# Tuning a minibinder against PhoU, one side chain at a time

The target is PhoU, the phosphate-specific transport system accessory protein.

Target sequence: MLRSQFEEDLEKLHNQFYAMGQEVLSQINRTVRAFVTHDRDLAKEVIEDDAEVNEYEVKLEKKSFEMIALQQPVSQDLRTVLTVLKAVSDVERMGDHAVAIAQATIRMKGEERIPAVEEEIQKMGREVKSVVEAALDLYLNGSVDDAYRVASMDEQINHYFETIRDLATEEIKKNPEAIVTGRDYFQVISYLERIGDYAKNICEWVVYFETGKIVEL

Starting minibinder, 71 residues: MNRDFERLLEQVIREMVRRGVDPELFYEVFRFLRDYERRTDDDEEILDVAREALRLLRDDFDDVEDWLRRR

Computed backbone of the complex, before any changes:
Amino acid sequence: MLRSQFEEDLEKLHNQFYAMGQEVLSQINRTVRAFVTHDRDLAKEVIEDDAEVNEYEVKLEKKSFEMIALQQPVSQDLRTVLTVLKAVSDVERMGDHAVAIAQATIRMKGEERIPAVEEEIQKMGREVKSVVEAALDLYLNGSVDDAYRVASMDEQINHYFETIRDLATEEIKKNPEAIVTGRDYFQVISYLERIGDYAKNICEWVVYFETGKIVEL
Amino acid sequence: MNRDFERLLEQVIREMVRRGVDPELFYEVFRFLRDYERRTDDDEEILDVAREALRLLRDDFDDVEDWLRRR
């Protein structure tokens, strides 16, 4: 079937958004692996490769505004483009936090690590990746009911956050010299939790796309 | 998420659509507000800047470019 120019441009926009999401998923996976394996070279690659995420953001934003200016979409069509603009911001924020975790990997050179805590951080990272992947897949499908279900996956991330915080706190009580390492762990799990928050925001943008309302899930 | 900011940002975007601003100005206003929100911890300050942008777009459009350069 023939498609309008707007429909063709929208398909390209969505394909680029999905590609951006896949790049960020790769960055999340790589930054956690670098952290738990103490791989500073991989961490440096994560930091350098963030430029690709930023390039996607710029391209998607500029394409969105070009579509608005040239094709003057109204009603649902405009909301579709606005939804991309909002979601792109959250995906870029995920990339920023992946970079922050990589920077922590480099900063912690020479710090004594706590393997039990890092094992739990790896599990948290896998859950964060799973939630982000689900949110990106949801974006393509547009279901409100699925948005509530995927947003609830944030509860498991919050559980890992609390578990790791408590475990690191107990290790500091046993050995107060571990306070510097524990502080870095608190930062890393905070960055992971924020990535989960951004995935939850994507779920909220799917509800916005369907209803026109910005809700809290 | 600062939901009040997101509602104001949408109003800013819709006002720029209504005025038919060129894509470069559209992008500059959008990026300015998004970057400001990202680097500022004070929610009320973020909202005040977004409200100012919206007021300028509605009432003092000729001032928008100078306002961007001052910030």

The site on PhoU is mostly helical. It combines a hydrophobic patch (F65, I68, L82, L85), charged residues such as E57, E61 and K86, and a region near the C-terminus that includes W205, Y208 and the I214 to E216 loop. The binder meets it with two helices and its N-terminal residue.

All structures and effects on binding described here are computed predictions, not measurements. Each trial makes one mutation in the current lead, which at first is the starting design.

## Trial 1: M1->V

In the M1->V variant, the predicted interaction with the target is preserved. Like methionine, valine at the binder's N-terminus rests against target N201, E204 and W205, so a shorter hydrophobic side chain seems to suffice. A tie leaves the current lead in place.

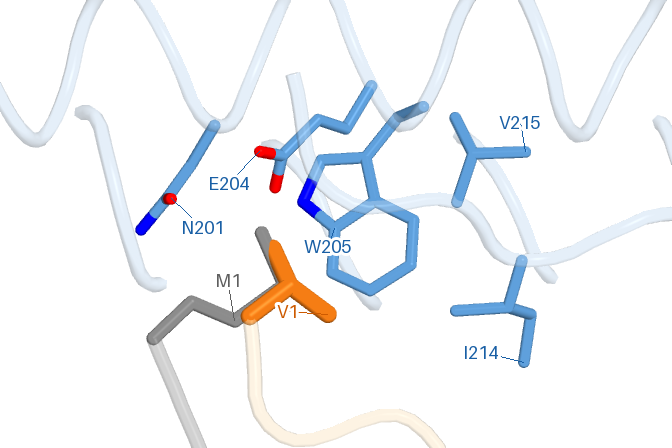
M1->V near target N201, E204 and W205, with the old side chain gray, the new one orange and target residues blue. In every panel, a dashed line is a polar contact in that particular model; only those that persist from model to model count as bonds in the text.

## Trial 2: R3->K

Carrying R3->K, the design is expected to bind about as well as the current lead, which stays. In helix 1, arginine forms salt bridges with target E204 and E216 and a hydrogen bond to the V215 backbone. Lysine simply lies along the target loop, suggesting those polar links add little.

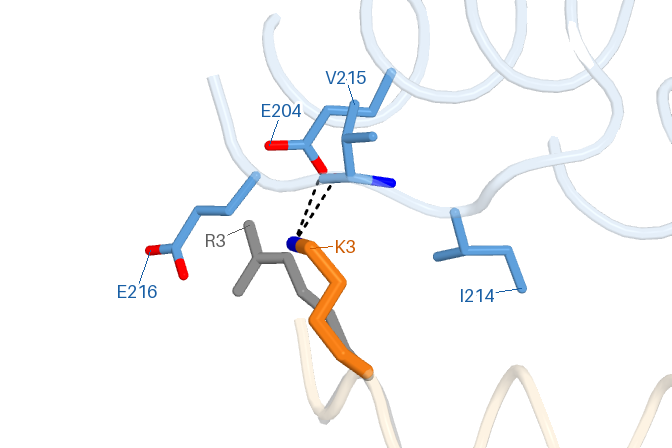
R3->K beside target E204, I214, V215 and E216.

## Trial 3: M1->Q

I'd call M1->Q neutral for predicted binding, and it is not kept. Methionine contacts target N201, E204 and W205, whereas glutamine only grazes N201. Chain ends are often mobile, which may be why this packing is dispensable.

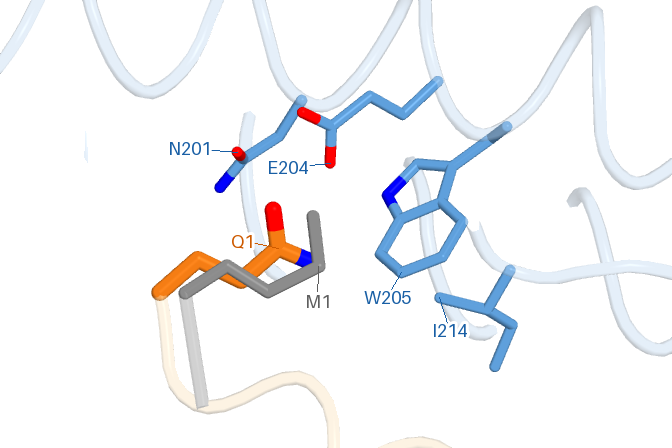
M1->Q with target N201, E204 and W205.

## Trial 4: R31->Y

With R31->Y, the modelled interaction is weakened, so arginine stays. From helix 2, it pairs with target E57 and E61, while tyrosine finds no stable partner. An uncharged ring probably cannot replace a positive charge beside these carboxylates.

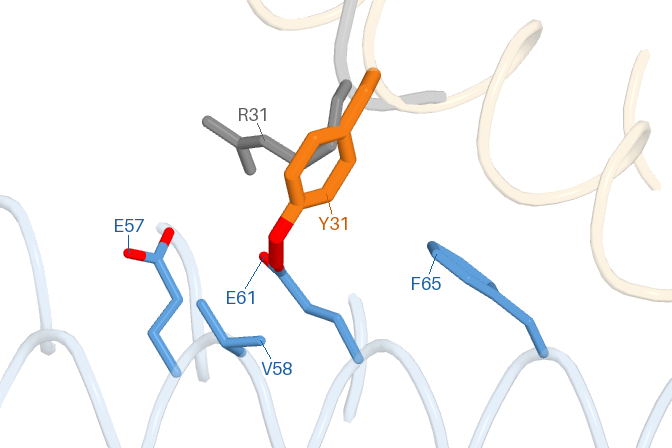
R31->Y near target E57, V58, E61 and F65.

## Trial 5: V17->Q

Carrying V17->Q, the design is predicted to be a far stronger binder, and it becomes the current lead. Valine in helix 1 touches only target I68. Glutamine keeps that contact and hydrogen-bonds to the backbone of target P73, while its own backbone bonds to target Q72. Binder F26 also gains contact with target A69. Loops often leave backbone groups available, and the longer, polar side chain appears to take advantage of this.

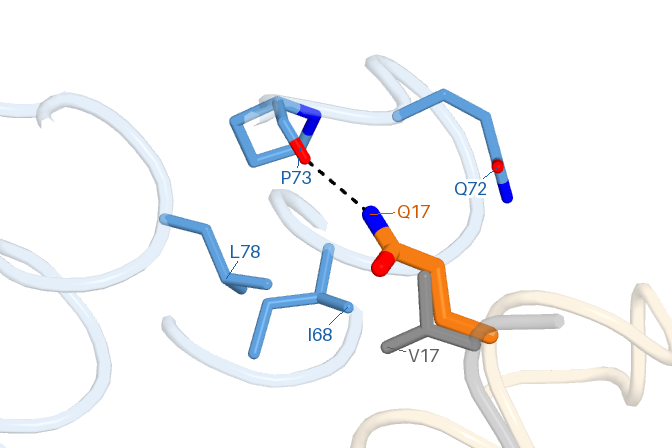
V17->Q with target I68, Q72 and P73.

## Trial 6: E10->M

I'd call E10->M a heavy loss for predicted binding, and it is dropped. Glutamate in helix 1 sits against target L82 and Y208 and hydrogen-bonds to the latter. Methionine contacts target L82 and W205 but lacks that bond, a likely cause of the decline. Binder R3 also loses its polar links, so the disturbance spreads.

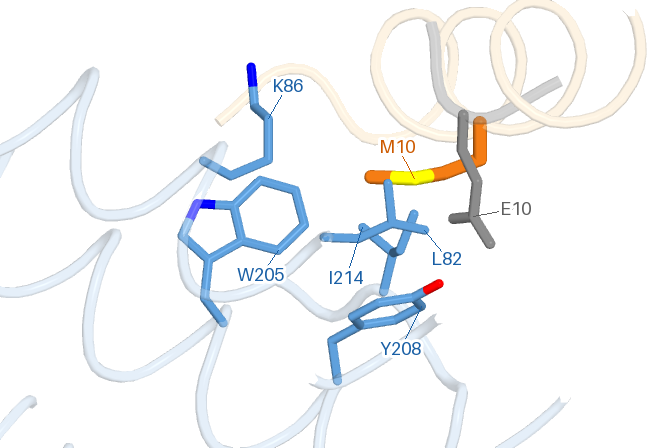
E10->M among target L82, K86, W205 and Y208.

## Trial 7: R38->V

In the R38->V variant, the computed interaction holds steady, and the current lead stands. Arginine in helix 2 forms a salt bridge with target E92 but lies close to the positive R93. Valine only brushes target R93. Losing an attraction and a repulsion together may roughly cancel out.

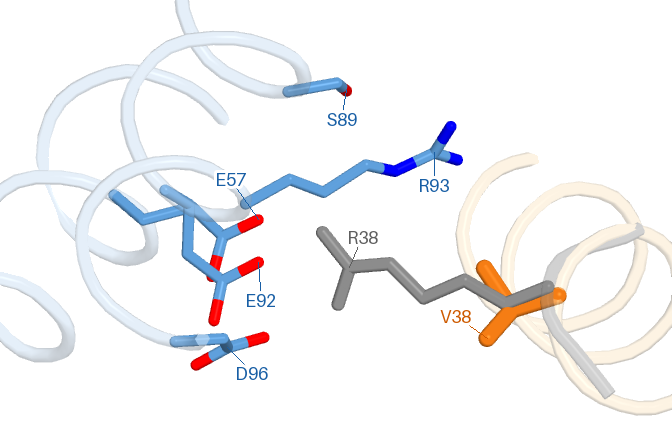
R38->V near target S89, E92 and R93.

## Trial 8: E6->D

Carrying E6->D, the design is expected to bind far more weakly than the current lead and is set aside. In helix 1, E6 holds target K86 through a salt bridge and a backbone hydrogen bond. Aspartate loses both, keeping only the contact with target W205. It has the same charge but is one methylene shorter, which points to reach as the problem.

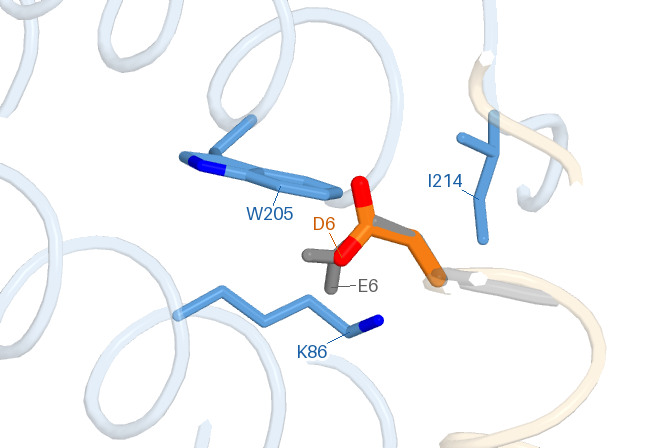
E6->D with target K86, W205 and I214.

## Trial 9: R31->A

I'd count R31->A as a loss for modelled binding, so it is not adopted. Alanine gives up the salt bridges to target E57 and E61 and makes no lasting contact. Since small alanine and bulky tyrosine both fall short, missing charge is a likelier explanation than crowding.

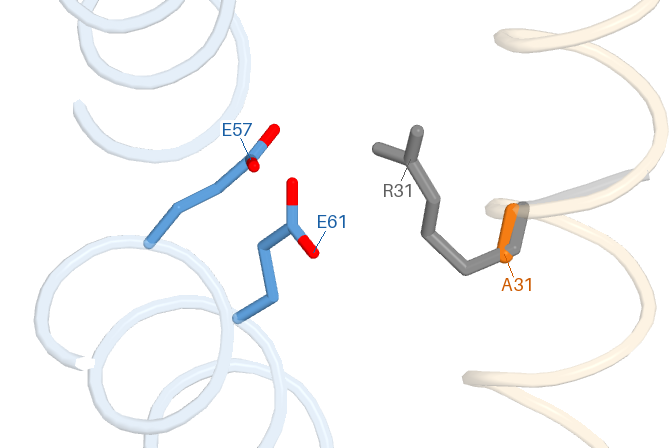
R31->A beside target E57 and E61.

## Trial 10: E10->Y

In the E10->Y variant, the predicted interaction is greatly weakened, and the current lead remains. Tyrosine leans on target L78 and L82 but makes no hydrogen bond to Y208, and binder R3 again loses some polar links. As with methionine, hydrophobic contact seems a poor substitute for the carboxylate.

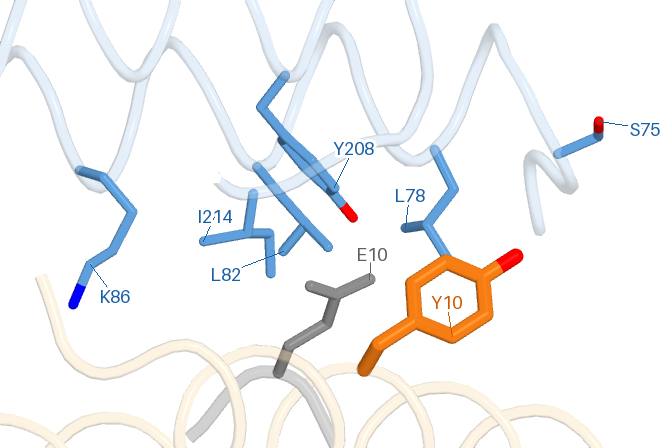
E10->Y among target L78, L82, K86 and Y208.

## Trial 11: E10->D

Carrying E10->D, the design is predicted to bind more strongly and becomes the current lead, with Q17 retained. Aspartate gives up glutamate's packing on target L82 and Y208, but keeps the Y208 hydrogen bond and adds a salt bridge to target K86. The shorter chain apparently places its charge better. Compare binder position 6, where the same substitution loses that lysine.

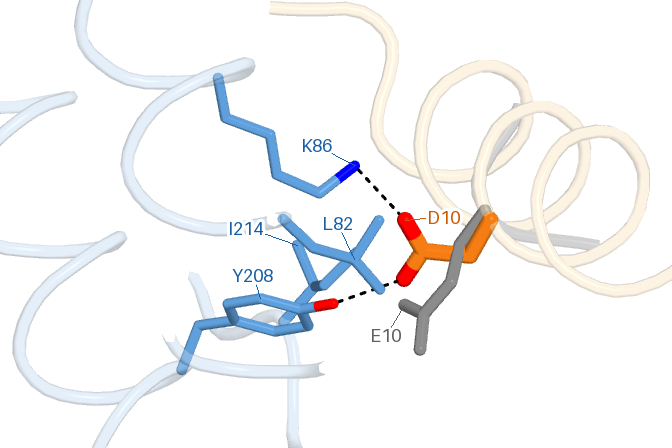
E10->D with target L82, K86 and Y208.

## Trial 12: R3->V

I'd call R3->V neutral for computed binding, and it is not carried forward. Valine still touches target I214 and E216, without arginine's salt bridges or its bond to the target V215 backbone. This echoes the lysine result: a salt bridge in a model need not be an important one.

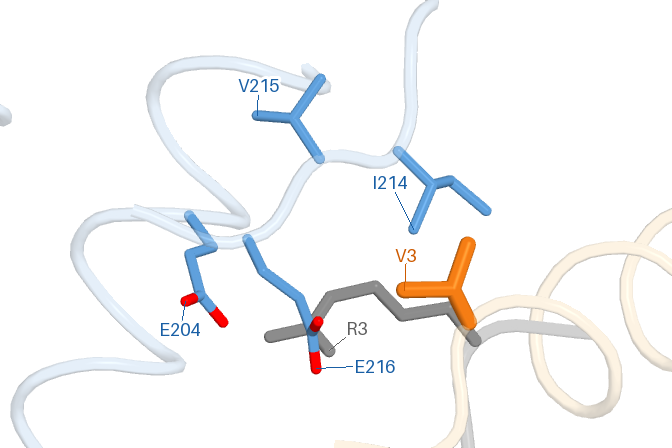
R3->V near target E204, I214, V215 and E216.

## Trial 13: Q17->Y

With Q17->Y, the modelled interaction is weakened, so glutamine stays. Tyrosine retains the contact with target I68, spreads onto Q72 and P73, and hydrogen-bonds to both their backbones. The bond from the binder's own backbone to target Q72 disappears, but the contacts do not clearly explain the decline.

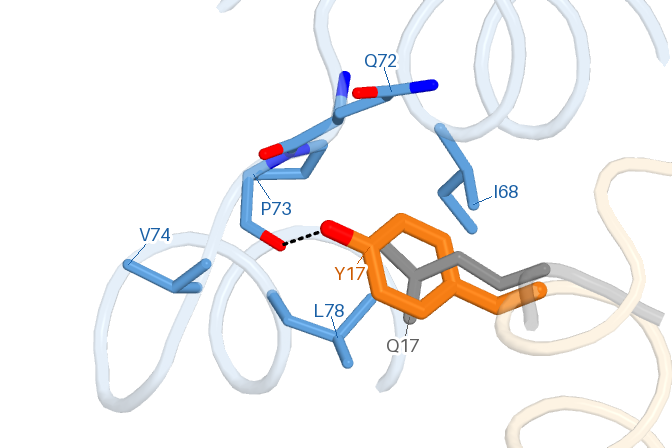
Q17->Y beside target I68, Q72 and P73.

## Trial 14: F26->M

Carrying F26->M, the design is expected to bind more strongly and takes over as the current lead. Both side chains reach from helix 2 to target F65, I68 and A69, so the contacts alone do not explain the gain. Flexible methionine may fit this hydrophobic surface more closely than a rigid ring.

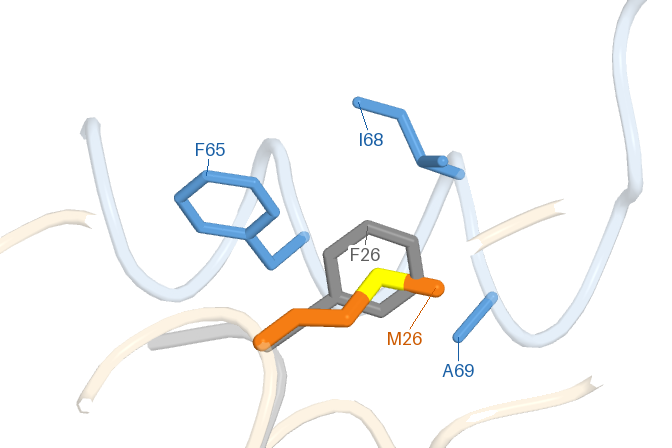
F26->M with target F65, I68 and A69.

## Trial 15: M1->Q

On this background too, I'd call M1->Q neutral for predicted binding, and methionine stays. Glutamine keeps the contacts with target N201 and W205 and adds a hydrogen bond to N201. That bond may merely replace one with water.

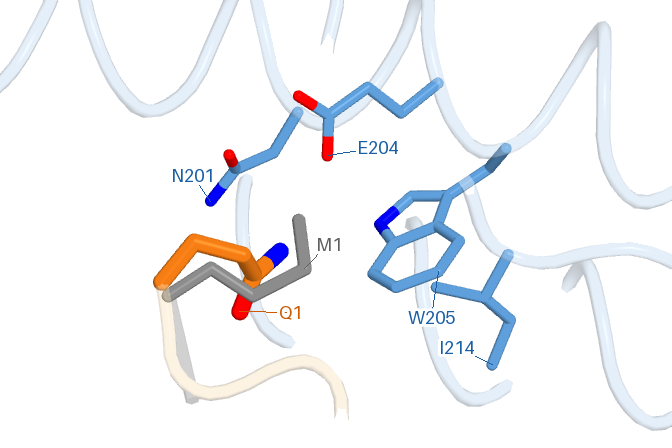
M1->Q near target N201, E204 and W205.

## The resulting design

The best design is the one from trial 14, carrying E10->D/V17->Q/F26->M. It is predicted to bind far better than the start, and its interface is modelled with confidence.

Final sequence: MNRDFERLLDQVIREMQRRGVDPELMYEVFRFLRDYERRTDDDEEILDVAREALRLLRDDFDDVEDWLRRR

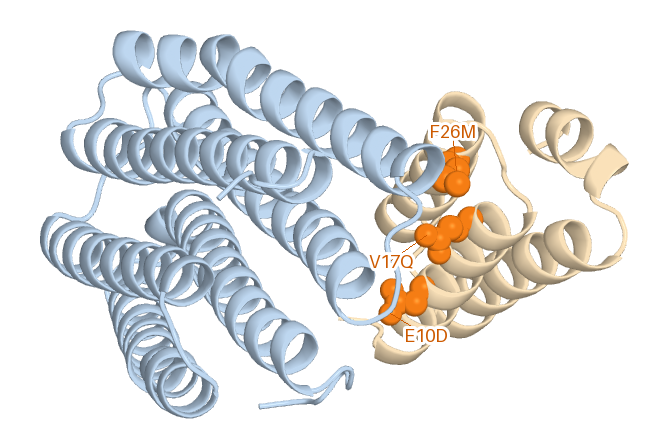
The final complex, with the target pale blue, the binder pale orange and the side chains of E10->D/V17->Q/F26->M as orange spheres.

## What PhoU wants from a binder

On binder helix 1, the predictions favor polar side chains of well-matched length: glutamate at 6 to reach target K86, aspartate at 10 to engage target K86 and Y208, and glutamine at 17 to meet the target backbone at P73.

On helix 2, they favor methionine at 26 against target F65, I68 and A69, and arginine at 31 beside target E57 and E61. Binder I13, Y27 and F30 also cover the hydrophobic patch, though no trial tests them. Binder positions 1, 3 and 38 tolerate the replacements tried.

The predictions argue against shortening the binder's acid at 6, trading the acid at 10 for a hydrophobic or aromatic group, placing tyrosine at 17, or removing the positive charge at 31.